The target is coenzyme PQQ synthesis protein D (PqqD) from Salinarimonas. The site of interest is a largely hydrophobic surface formed by its β-strands, with loops at the edges.

Target sequence: MTETARLVAASPSCVETAFGEGIVLLDLGDNTCFRLNAVSTIVWRALPQAGTGAVPVDDLVARVTDTFAVDEARCRADVERLVGLMAERGLVRVEETSTSAAEDAHAPAVAP

Starting design, a 69-residue minibinder: SKSRREVFREFIRRLDKIPGGKIIAIIRRRRGGKLKIIVEVDDPSPEARRLIEEYAREMQEAYERERRQ

The two are predicted to dock like this:
Amino acid sequence: MTETARLVAASPSCVETAFGEGIVLLDLGDNTCFRLNAVSTIVWRALPQAGTGAVPVDDLVARVTDTFAVDEARCRADVERLVGLMAERGLVRVEETSTSAAEDAHAPAVAP
Amino acid sequence: SKSRREVFREFIRRLDKIPGGKIIAIIRRRRGGKLKIIVEVDDPSPEARRLIEEYAREMQEAYERERRQ
Repeated sequence: MTETARLVAASPSCVETAFGEGIVLLDLGDNTCFRLNAVSTIVWRALPQAGTGAVPVDDLVARVTDTFAVDEARCRADVERLVGLMAERGLVRVEETSTSAAEDAHAPAVAP
Repeated sequence: SKSRREVFREFIRRLDKIPGGKIIAIIRRRRGGKLKIIVEVDDPSPEARRLIEEYAREMQEAYERERRQ
């Protein structure tokens, strides 16, 4: 029985900022910038804050289909392709059947 | 001194306000401790070009500073 749940988490090395109606990301690991299209922006915004958790691909698909009211099967294929490309570029990390490690995150609030 | 995050956000914010300073992609790669910055813009104004050059300098300095940390 090889049931895999694919979970997607934002890379902690990415910095986002607004640009026009969309988002530009900087990957601090290699200093590459990416301008996100509309679908990529929705996927990115659906991710938990880096280091706080991951979401199933099914949740990303639901967010996109809710936004564009499009056929779910086609949307799923596109979202899975997009997640793979983002993972290849280091913008997200994909985990399979993972136990959530994000529950351990007690990031201290540090204020100067 | 500005962090790479601050340099990046300020650059994008200023570029967003310049007509014709559209970003298609910005790609930077490290070469021997020096960043190589490749910016693809559709129609860069002289003002956008100046911002890109300033960004390259500030990002290189921040990168080197943070690498030492």

The binder's first helix lies across target V15, T17, F19, V24 and L26, while its first strand meets target N31 and C33. Every structure here is modelled, and every effect on binding comes from computation rather than experiment. Each variant is built on and compared with the working design, the best one so far.

The first variant combines F8R and I23L. In the first helix, binder F8 nestles among target V15, T17, V24, L25, L26 and C33, while loop residue I23 grazes target F19 and R35. As a result of these edits, predicted affinity is lost. No reliable binding pose emerges, plausibly because a charge is costly to bury in a hydrophobic patch.

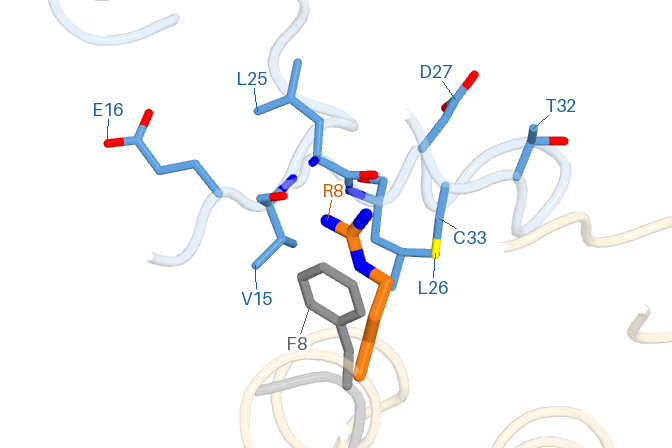
F8R laid onto the earlier pose near target V15, L25, L26 and C33, with the old side chain gray, the new one orange and target residues blue. In every panel, a dashed line is a polar contact in that particular model; some don't hold up in repeat predictions, and the text doesn't count them.

Next come I12L and Y63W. Binder I12 rests against target T17 and F19, and Y63, in the second helix, brushes target N31. The pair seems unfavorable to predicted binding. The binder's placement becomes uncertain, and either leucine's different branching or tryptophan's bulk could be responsible.

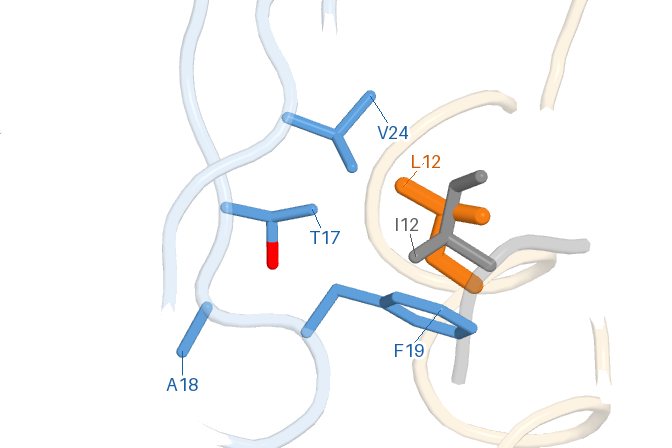
I12L beside target T17, F19 and V24.

R4E and D16A alter opposite ends of the first helix. Binder R4 hydrogen-bonds to target N31 and the L28 backbone, while D16 touches target F19 and bonds to the G20 backbone. This variant's computed affinity is lower. It has no dependable pose, perhaps because neither replacement can reproduce those bonds.

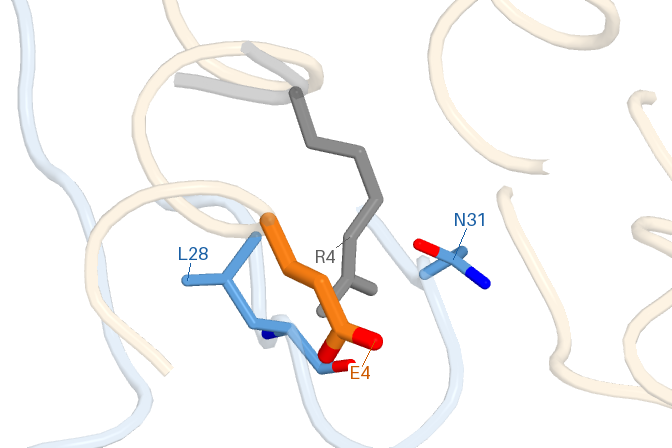
R4E laid onto the earlier pose near target L28 and N31.

Another variant pairs R28L with M59L. In the first strand, binder R28 lies against target N31 and bonds to its backbone; M59, in the second helix, skims target L26 and N31. The edits cost predicted affinity. The pose is unresolved, and leucine's lack of a side-chain hydrogen-bond donor at position 28 may contribute.

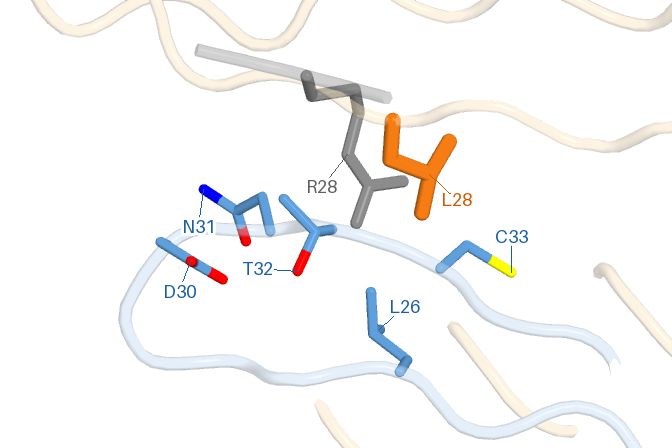
R28L near target D30, N31 and T32.

I12V and R28V shorten the binder side chains that meet target T17 and F19, and target N31, respectively. Together they appear to hinder modelled binding. No trustworthy pose results, possibly because valine reaches too little of the target at either position.

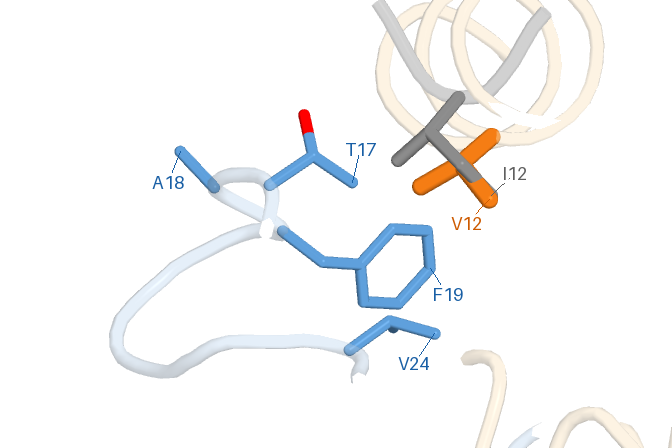
I12V beside target T17, F19 and V24.

R9N comes with I26V. Binder R9 leans on target V15, and I26 meets target C33 through both packing and a backbone-to-backbone hydrogen bond. Expected affinity is lower than the working design's. The placement is unclear, though both shorter side chains would offer less packing surface.

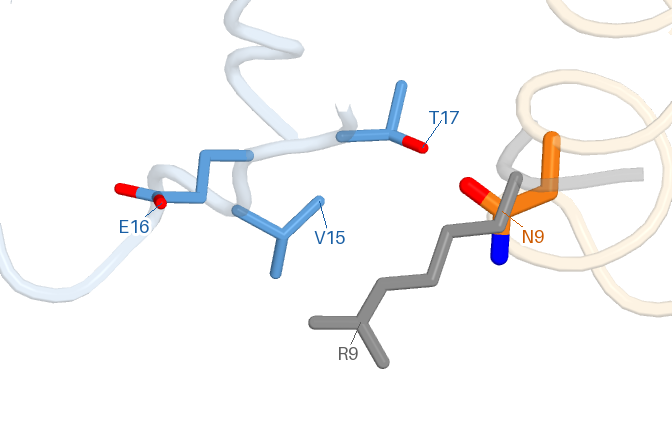
R9N near target V15, E16 and T17.

F8H, alone, changes the binder ring seated among target V15, V24, L26 and their neighbors. As a result, predicted affinity falls. The binder finds no convincing pose, which suggests that a smaller, more polar ring suits this patch poorly.

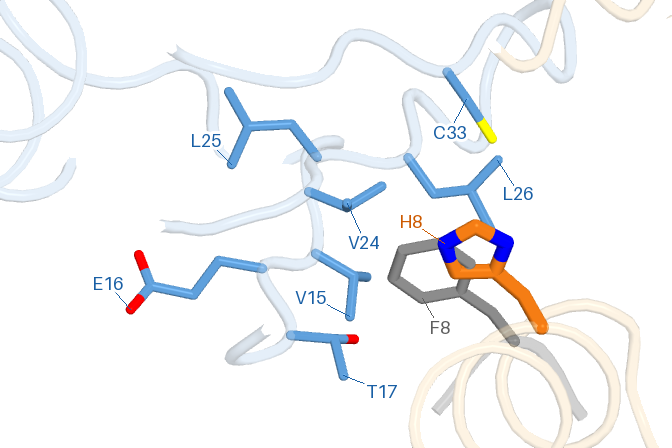
F8H among target V15, T17, V24, L26 and C33.

Still on the starting sequence, I12F and Y63S revisit the binder's contact with target T17 and F19 and its faint touch on target N31. The pair seems strongly favorable to predicted binding, and this variant becomes the working design. Binder F12 keeps the old contacts and also reaches target V24 and C33, while S63 hydrogen-bonds to target N31. Binder F8 and R9 now engage target E16, and binder M59 settles against target N31. The larger ring probably fills the hydrophobic surface better, but its share cannot be separated from the serine's.

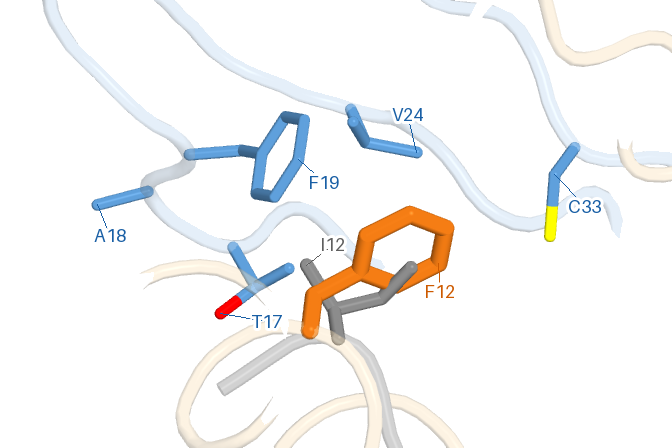
I12F among target T17, F19, V24 and C33.

I23L now appears alone, at a binder loop position that has come to rest on target F19. Computed affinity is similar, so the edit is not kept. Leucine preserves that packing, as expected of a conservative swap, and adds a backbone hydrogen bond to target R35 without evident benefit.

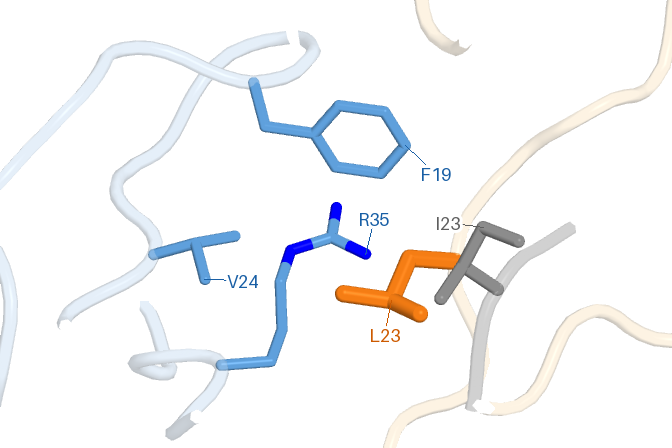
I23L near target F19, V24 and R35.

F12L and R28I replace the binder ring spanning target T17, F19, V24 and C33, and the arginine now lying against target T32. With these edits, much predicted affinity is lost. The pose cannot be assigned reliably; losing the broad ring, the long polar side chain or both may be the cause.

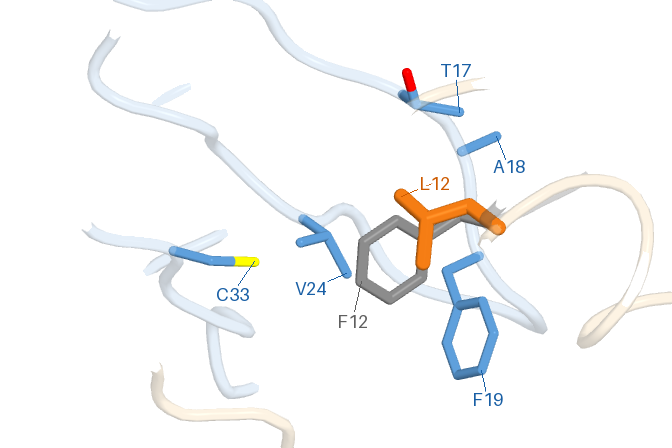
F12L among target T17, F19, V24 and C33.

F12R changes the same ring, alongside I27E at a binder strand position just grazing target C33. The combination looks highly unfavorable to modelled binding. No clear pose remains, consistent with a charge intruding on a hydrophobic surface, although glutamate might also unsettle the binder's strand.

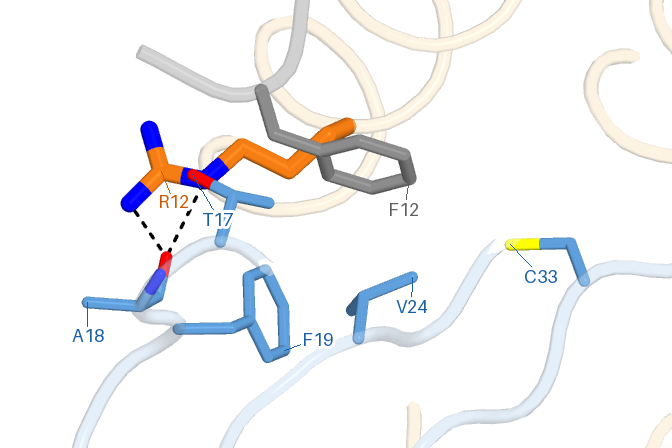
F12R among target T17, F19, V24 and C33.

F12Y and I27N put uncharged polar groups at those same positions. Predicted affinity is lower. Binder Y12 retains target T17, F19 and V24 but not C33, binder N27 brushes target T32, and binder L35 loses target N31. The added hydroxyl or the more polar strand could each be the burden.

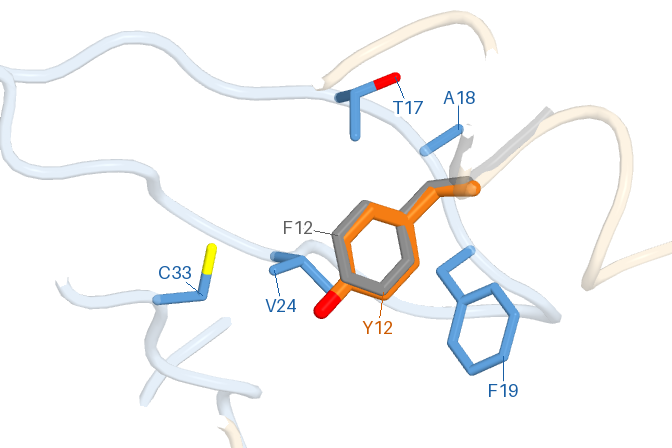
F12Y among target T17, F19, V24 and C33.

R4L and M59L follow. Binder R4 bonds to target L28 and N31, and binder M59 also touches that asparagine. As a result of the pair, computed affinity drops sharply. The binder's position is left in doubt, and removing the arginine's hydrogen bonds is a plausible reason, though neither edit is tested alone.

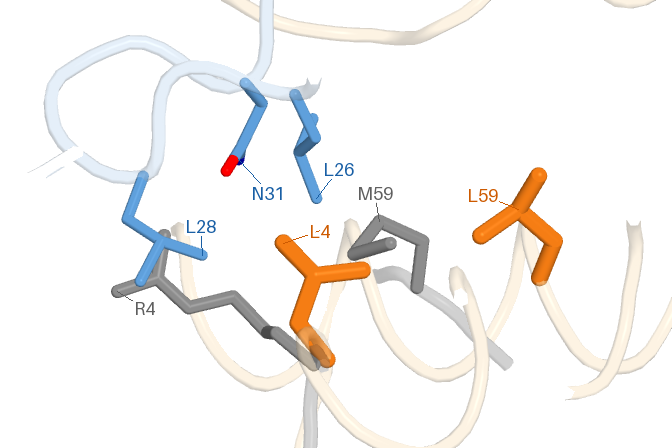
R4L and M59L near target L26, L28 and N31.

G21L joins I23L in the binder's loop, where G21 has no steady target contact and I23 rests on target F19. These edits seem favorable to predicted binding, and both enter the working design. Binder L23 stays on target F19, which the new L21 lightly touches. Binder R28 gains contact with target D30 and a hydrogen bond to target T32, while binder F12 and M59 lose target C33 and N31, respectively. Since I23L alone makes little difference, G21L probably matters, by itself or with its partner, perhaps by restricting the loop's flexibility.

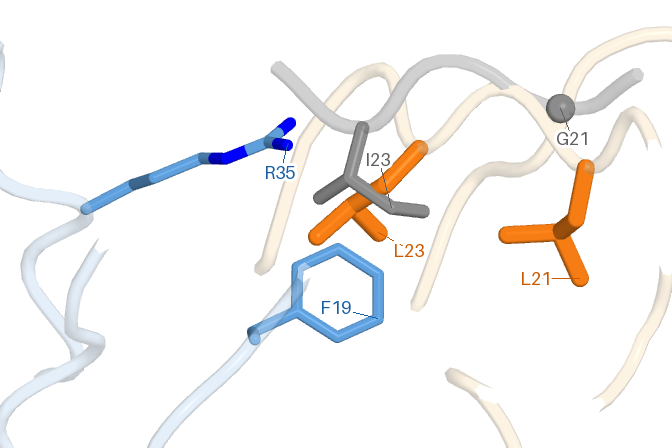
G21L and I23L beside target F19 and R35.

R30E reverses a charge in the binder's first strand, at a position with no steady target contact. Expected affinity is higher, and the edit is carried forward. Glutamate makes no lasting contact either, and binder R28 stops packing against target D30, so the contacts do not explain the gain.

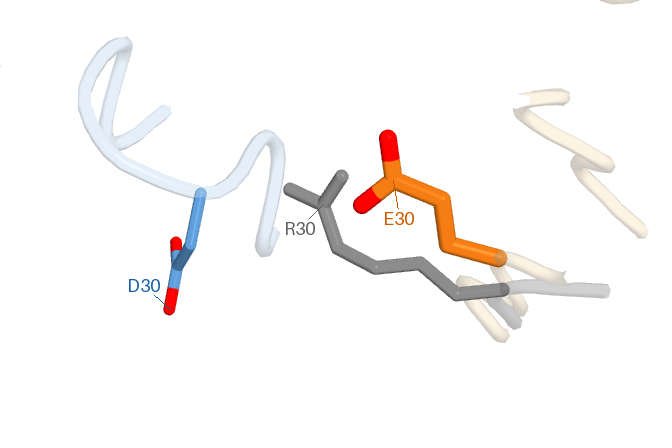
Binder edit R30E with target D30.

F8L puts an aliphatic side chain where the binder's ring meets target V15 to T17, V24 to L26, and C33. The edit brings a large loss of predicted affinity. No reliable pose is found, suggesting that this position needs phenylalanine's size and flat shape as well as its hydrophobicity.

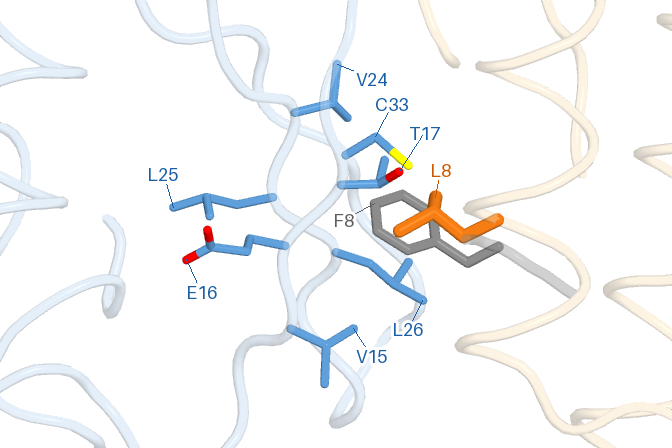
F8L among target V15, T17, V24, L26 and C33.

L15F enlarges a residue of the binder's first helix that sits against target F19. It appears very unfavorable to modelled binding. The ring still meets target F19, but binder R9 and I26 lose their packing against target V15 and C33, and binder R28 loses a bond to the target D30 backbone. The extra bulk may nudge the binder out of register.

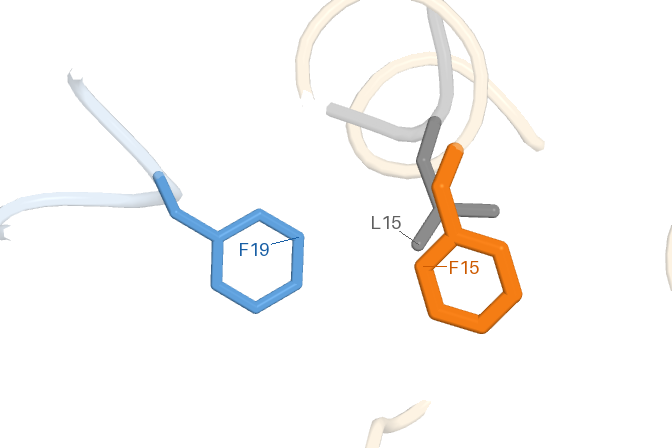
L15F beside target F19.

The best design overall carries I12F, G21L, I23L, R30E and Y63S. It is predicted to bind far better than the start, with a confidently modelled interface.

Final sequence: SKSRREVFREFFRRLDKIPGLKLIAIIRRERGGKLKIIVEVDDPSPEARRLIEEYAREMQEASERERRQ

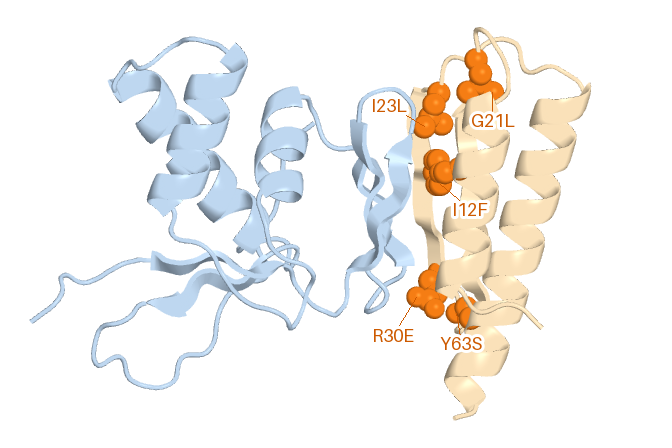
The final complex, with the target pale blue, the binder pale orange and side chains that differ from the start as orange spheres.

For this target, the predictions favor a helix that presents phenylalanines at binder positions 8 and 12 to the hydrophobic strands. The evidence is direct for position 8, while position 12 is only ever edited with a partner. Around target F19, they favor leucines at binder positions 15, 21 and 23, with binder I26 covering target C33. At the rim, the preferred design keeps hydrogen-bonding side chains at binder R4, R9, D16 and R28, although these, like S63, are judged only in pairs. Glutamate is favored at binder position 30 for reasons that remain unclear. The predictions argue against smaller or polar residues at position 8, an aromatic ring at 15 and, more tentatively, polar groups at 12 and 27 or the removal of the rim's hydrogen bonds.